# Editing an antibody Fv against the ribosomal silencing factor RsfS

The target is ribosomal silencing factor RsfS from Lentisphaerota. Nothing here is measured in a lab: the structures and the effect of each edit are all computed.

Target sequence: MSVKKEETKKALQKLNPQELASLCAEIAEDRKAENIIQLRMTELSSLADYFVLCTGNSEPHIRAISERIARDVRERTGKHARSVEGTPESKWMVIDLGDVIVHILSPEMRELYQIESLWGDAPKVDAVKKLKKASSRKKKSETAG

Starting antibody Fv: VH: EVQLEQSGAELMKPGASVKISCKATGYTFTDYYIEWIKQRPGHSLEWIGEINPEDGDTYYNEKVKGKVTFTADASSNTAYMQLSSLTSEDSAVYYCARQRGTSVYWGQGTTLTVSS VL: DIELTQSPATLSVTPGDSVSLSCRASQSVSFLLHWYQQKSHESPRLLIKYVPLLSSGIPSRFSGSGSGTDFTLSINSVETEDFGVYFCQQGLQYPATFGGGTKLDIK

Numbering runs sequentially along each chain. Binder residues are marked heavy or light, and unmarked residues belong to the target.

The starting design straddles a target loop and the strands beside it. Heavy Arg100 forms salt bridges with Asp49 and Asp99, while heavy Gly101, light Gly91 and light Tyr94 hydrogen-bond through their backbones to the loop from Leu44 to Leu47. Heavy Tyr32 meets Arg82, and heavy Thr102 bonds to Ser83 and Asp96. Light Phe31, Leu32 and Tyr50 cover a largely nonpolar patch that includes Phe51, Trp92 and His103.

Mutant 1. Light F31I appears to have no effect on predicted binding. Phenylalanine lies against Phe51, Trp92, His103 and Ile115. The smaller isoleucine gives up Phe51 and His103 but picks up Tyr113, so one set of nonpolar contacts may be standing in for another. The starting design remains the running best.

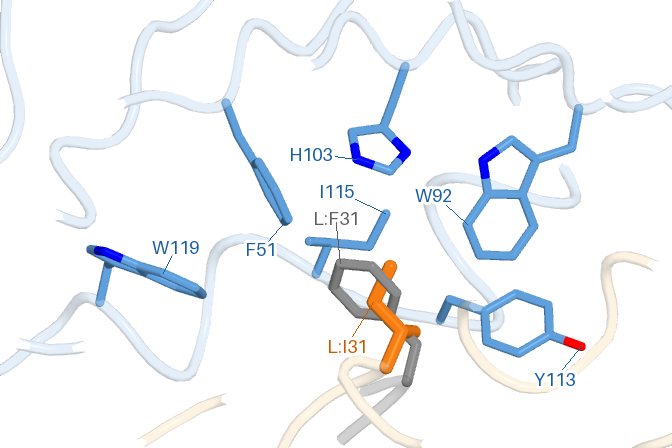
Light F31I, with the old side chain in gray, the new one in orange and target residues including Phe51, Trp92 and Tyr113 in blue. The close-ups each come from a single predicted structure, whose polar contacts are dashed; only those that persist from model to model count as bonds in the text.

Mutant 2. Applied to the running best, light G91L is predicted to favor binding. The backbone hydrogen bond to Ser45 survives, and leucine adds a side chain that rests on Leu47. Heavy Glu35 and Arg100 also gain bonds to Ser46. Covering more of Leu47 plausibly helps seat the whole loop. This edit is carried forward.

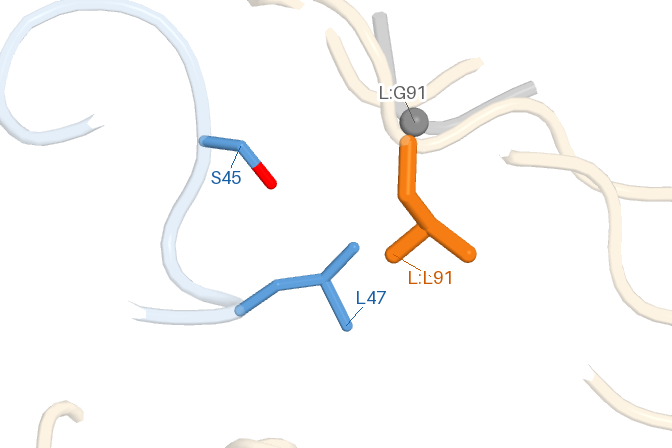
Light G91L beside Ser45 and Leu47, with the old binder laid onto the new pose.

Mutant 3. For heavy Y59R with heavy T102I, the computed verdict is a neutral change. Heavy Arg59 reaches Glu43 for a salt bridge, where tyrosine has no lasting contact. Heavy Ile102 keeps its backbone bond to Asp96 and touches Val94, but lacks threonine's hydroxyl for bonding to Ser83, Glu85 and Asp96. Gains and losses may cancel, and neither edit is kept.

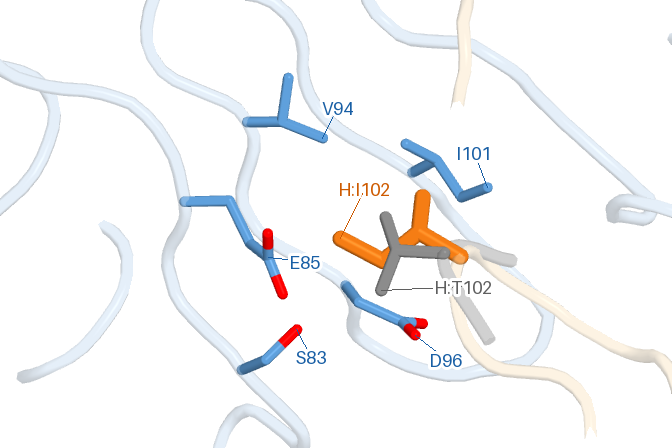
Heavy T102I among Ser83, Glu85, Val94 and Asp96.

Mutant 4. With heavy Y32R and light K49I, the modelled grip on the target is far looser than before. Heavy Tyr32 hydrogen-bonds to Arg82; its replacement reaches Asp96 but puts two positive charges side by side. Light Ile49 swaps lysine's salt bridge to Glu85 for mere packing, and heavy Arg100 loses Asp99. Either edit could spoil the charge pairing, and both are dropped.

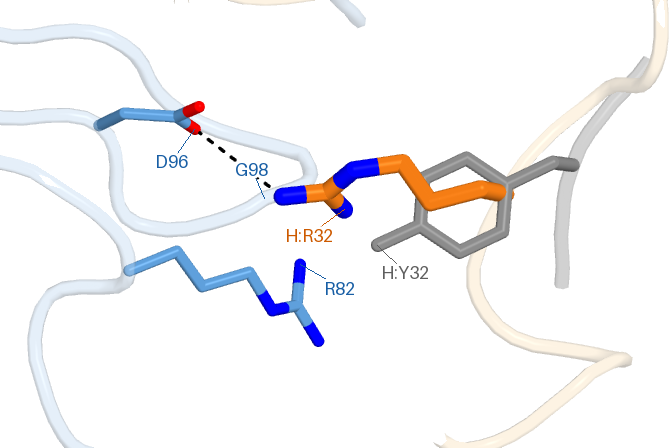
Heavy Y32R near Arg82, Asp96 and Gly98.

Mutant 5. Following heavy R100P and light Q93A, predicted binding is sharply reduced. Proline still touches Leu47 but cannot replace arginine's salt bridges to Asp49 and Asp99 or its bond to Ser46. Heavy Gly101 also loses its backbone bond to Leu47. Light Ala93 trades packing on Leu44 for a backbone bond there. Losing arginine seems the likelier cause, though it is not isolated. The running best stands.

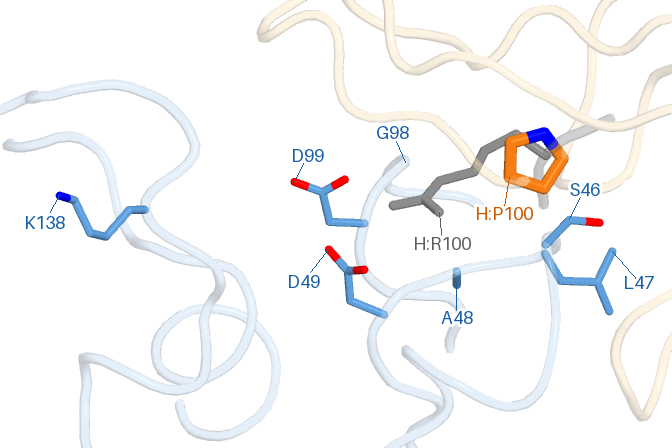
Heavy R100P with Ser46, Leu47, Asp49 and Asp99.

Mutant 6. Light L92V with light Q93W is a predicted regression from the running best. Valine settles against Leu118, which leucine only grazes, but tryptophan abandons glutamine's contact with Leu44. Next door, light Tyr94 loses its backbone bond to Leu44, suggesting that the bulky ring disturbs how the two loops meet. Both edits are discarded.

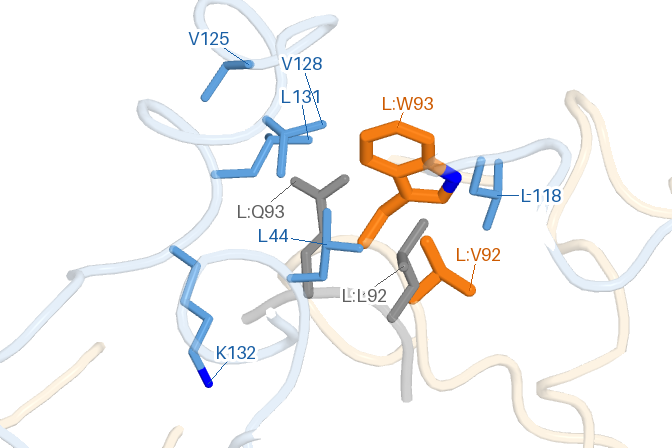
Light L92V and Q93W near Leu44 and Leu118.

Mutant 7. Light S30A appears to leave predicted binding unchanged. Serine and alanine both rest against Leu118, so the hydroxyl seems to add little in this pose. Serine stays.

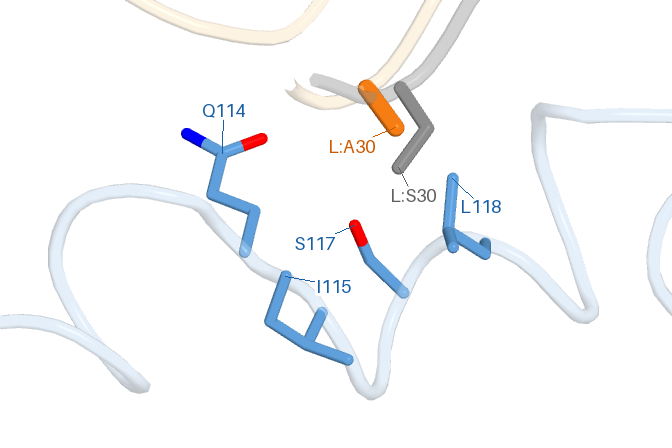
Light S30A beside Ile115, Ser117 and Leu118.

Mutant 8. Applied to the running best, light Y50F with light Y94K favors binding in the model. Light Tyr50 touches only His103 at this stage, whereas phenylalanine also reaches Leu47, Trp92 and Val94. Shedding the hydroxyl may let the ring settle into this greasy patch. Light Lys94 keeps the backbone bond to Leu44 but loses tyrosine's bond to Ser46. Both edits are carried forward.

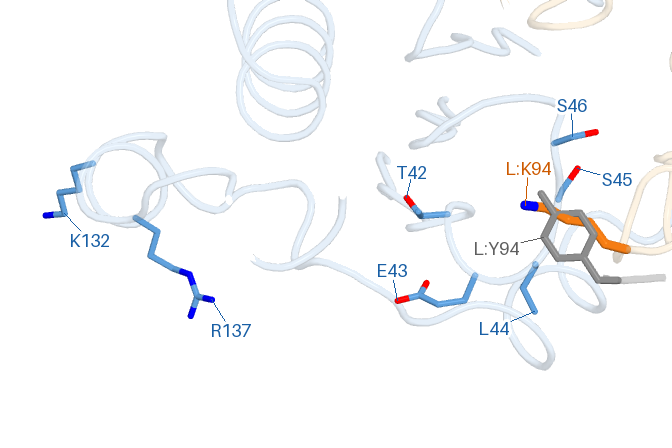
Light Y94K along Glu43, Leu44, Ser45 and Ser46.

Mutant 9. For light L32M with light F50S, the predicted result is a setback. Methionine keeps leucine's contact with Phe51 and adds Met41 and Leu47. Serine, however, holds none of the ring's contacts with Leu47, Trp92, Val94 and His103. Uncovering that surface probably costs more than methionine returns. Neither edit is kept.

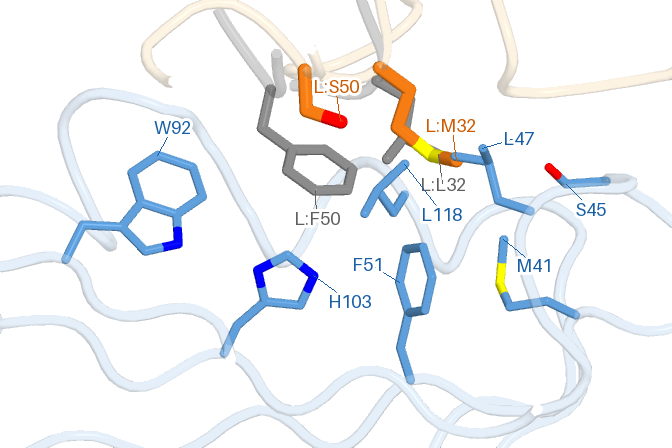
Light L32M and F50S with Met41, Leu47, Phe51, Trp92 and His103.

Mutant 10. The light L32I and L92V variant's computed grip is no tighter or looser than before. Isoleucine retains Phe51 and adds Trp119, while valine touches Leu118 in place of leucine's Asp121. These conservative swaps seem tolerated, which hints that tryptophan was the trouble in mutant 6. The running best is unchanged.

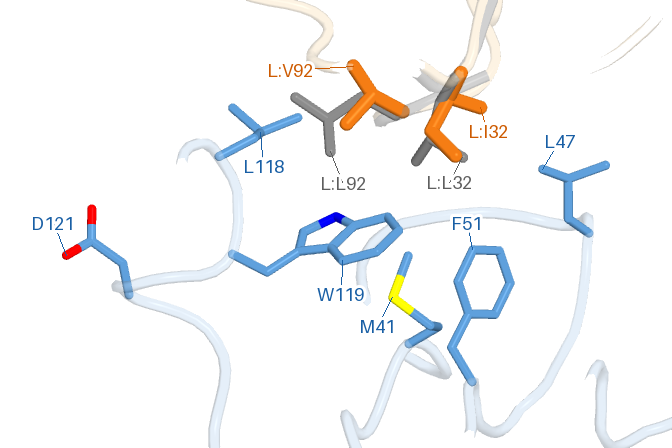
Light L32I and L92V near Phe51, Leu118, Trp119 and Asp121.

Mutant 11. Following light F31P and light L91F, modelled binding is reduced. Proline gains Tyr113 but lets go of Phe51, Leu53, His103 and Leu118. Light Phe91 keeps leucine's contacts with Ser45 and Leu47, yet heavy Glu35 and Arg100 lose their bonds to Ser46. Since isoleucine at light 31 makes the same contacts as proline without penalty, backbone constraint or crowding at light 91 may be responsible. Both edits are dropped.

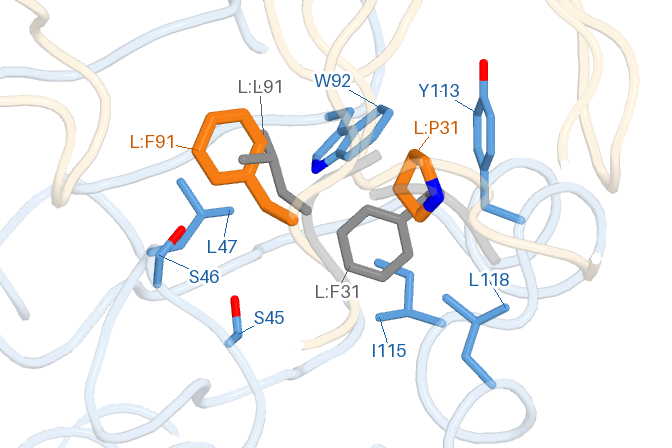
Light F31P and L91F with Ser45, Leu47, Trp92, Tyr113 and Ile115.

Mutant 12. Heavy G101K is a large predicted regression from the running best. Lysine preserves the backbone bond to Leu47 and even adds a salt bridge to Asp99, so the contacts do not explain the result. Perhaps the loop needs glycine's small size or unusual backbone freedom. Glycine stays.

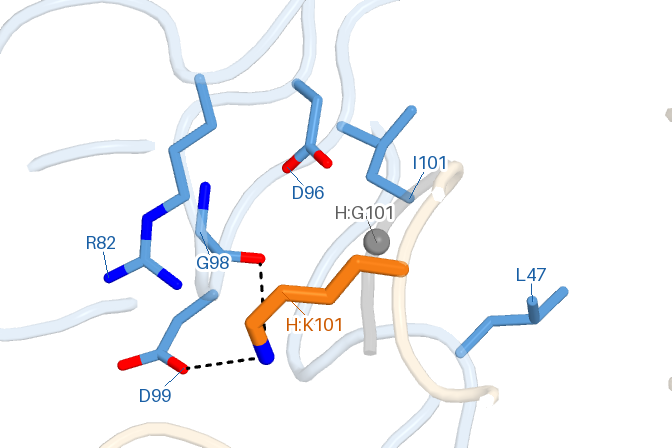
Heavy G101K near Leu47, Asp96 and Asp99.

Mutant 13. Light F50Y with light A96K appears to impair predicted binding. With its hydroxyl restored, the ring retreats to His103 alone, mirroring mutant 8. Light Lys96 hydrogen-bonds to Ser46, where alanine has no stable contact. The result fits a preference for phenylalanine at light 50, although a charge introduced beside Ser46 could also carry a cost. Neither edit is kept.

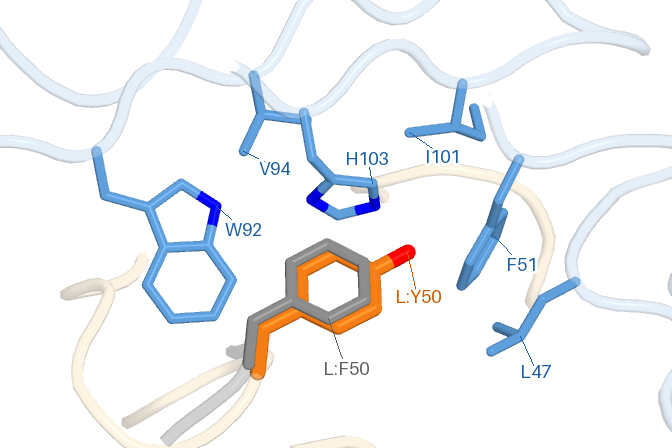
Light F50Y with Leu47, Trp92, Val94 and His103.

Mutant 14. Applied to the running best, heavy Q99T with light P52F is expected to favor binding. Heavy Gln99 only brushes Ser46 and Leu47, and threonine makes no consistent contact. Light Phe52 keeps proline's partners, Trp92 and Tyr113, and extends to Met109. Broader aromatic packing is a plausible reason, but heavy-chain bonds to Arg82 and Ser46 also rearrange, so the credit cannot be assigned. Both edits are carried forward.

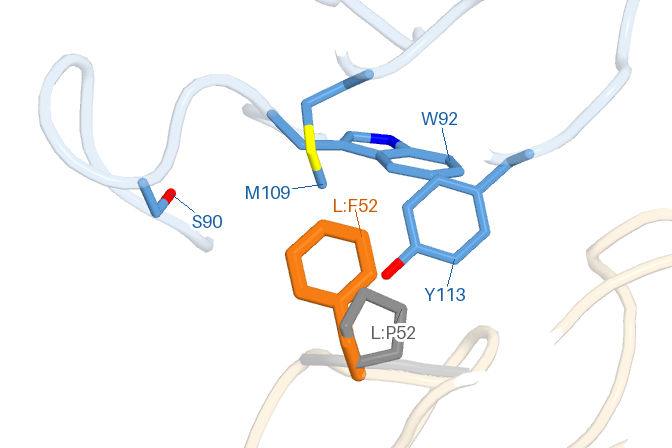
Light P52F beside Trp92, Met109 and Tyr113, with the old binder laid onto the new pose.

Mutant 15. For light V51P with light K94Y, the prediction is a neutral change. Proline touches Tyr113, which valine does not reliably reach. Tyrosine regains contacts with Ser45 and Ser46, and like lysine it bonds to the Leu44 backbone. That shared bond may matter more than the side chain, hinting that light Phe50 drives the gain in mutant 8. The running best stands.

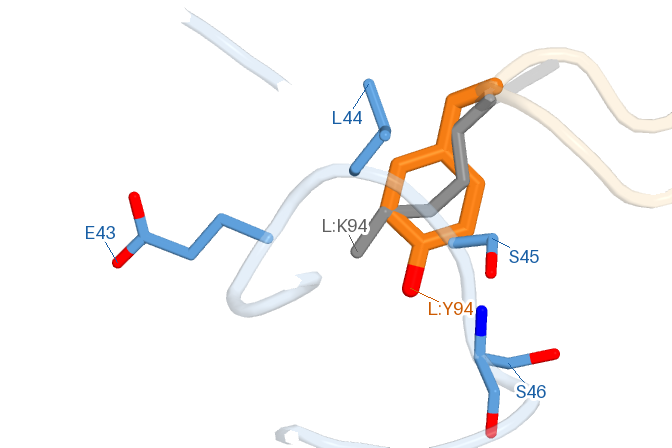
Light K94Y against Glu43, Leu44, Ser45 and Ser46.

Mutant 16. With light S28N and light V51S, the predicted grip is tighter than before. Light Ser28 merely skims Leu118, whereas the longer asparagine packs against it and hydrogen-bonds to Ser117. Light Ser51 only grazes Tyr113, but light Ser67 gains a bond to that residue's backbone. Light Phe52 loses Met109. Better anchoring along this helix may explain the gain, with neither edit isolated. Both are kept.

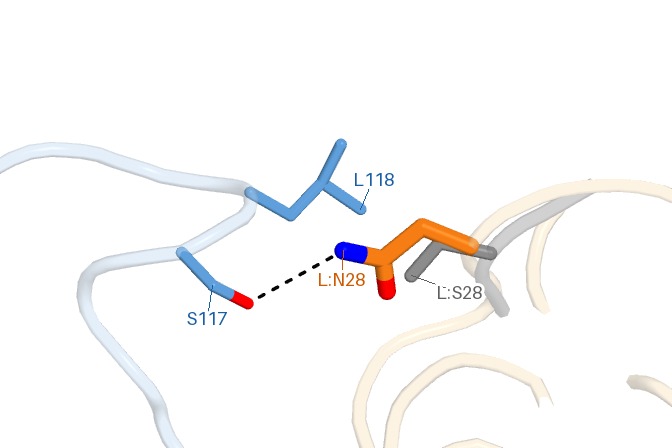
Light S28N beside Ser117 and Leu118.

Mutant 16 is the best design overall, carrying heavy Q99T and light S28N, Y50F, V51S, P52F, G91L and Y94K. Its modelled interface is confident, and it is predicted to bind far better than the start.

Final design: VH: EVQLEQSGAELMKPGASVKISCKATGYTFTDYYIEWIKQRPGHSLEWIGEINPEDGDTYYNEKVKGKVTFTADASSNTAYMQLSSLTSEDSAVYYCARTRGTSVYWGQGTTLTVSS VL: DIELTQSPATLSVTPGDSVSLSCRASQNVSFLLHWYQQKSHESPRLLIKFSFLLSSGIPSRFSGSGSGTDFTLSINSVETEDFGVYFCQQLLQKPATFGGGTKLDIK

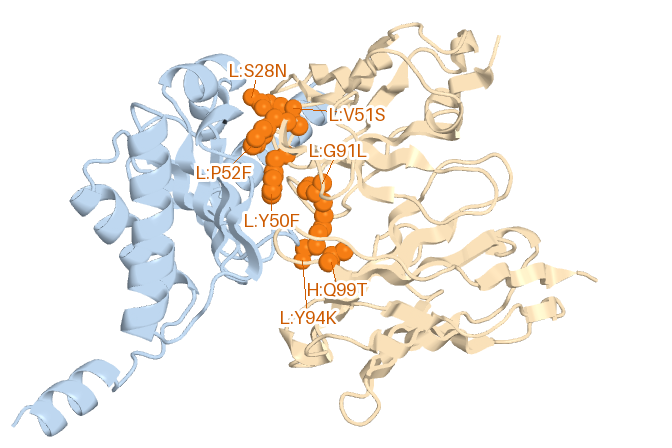
The final complex, with the target in pale blue, the binder in pale orange and side chains that differ from the start as orange spheres.

What does this target want from a binder? The predictions favor holding the Leu44 to Leu47 loop by backbone hydrogen bonds from light 91, light 94 and heavy 101, with leucine at light 91 covering Leu47 and glycine at heavy 101. Around the charged residues, they favor keeping heavy Arg100 for Asp49 and Asp99, light Lys49 for Glu85 and heavy Tyr32 for Arg82. The patch around Phe51, Trp92, His103 and Tyr113 suits nonpolar side chains: phenylalanine at light 50 and 52, and phenylalanine or isoleucine at light 31. Asparagine at light 28 suits Ser117 on the helix.

The clearest thing to avoid is lysine at heavy 101. Judging from paired edits, the predictions also disfavor a positive charge beside Arg82, proline at heavy 100 or light 31, a hydroxyl-bearing residue at light 50, and bulky rings at light 91 or 93. An added salt bridge alone is no guarantee of better predicted binding.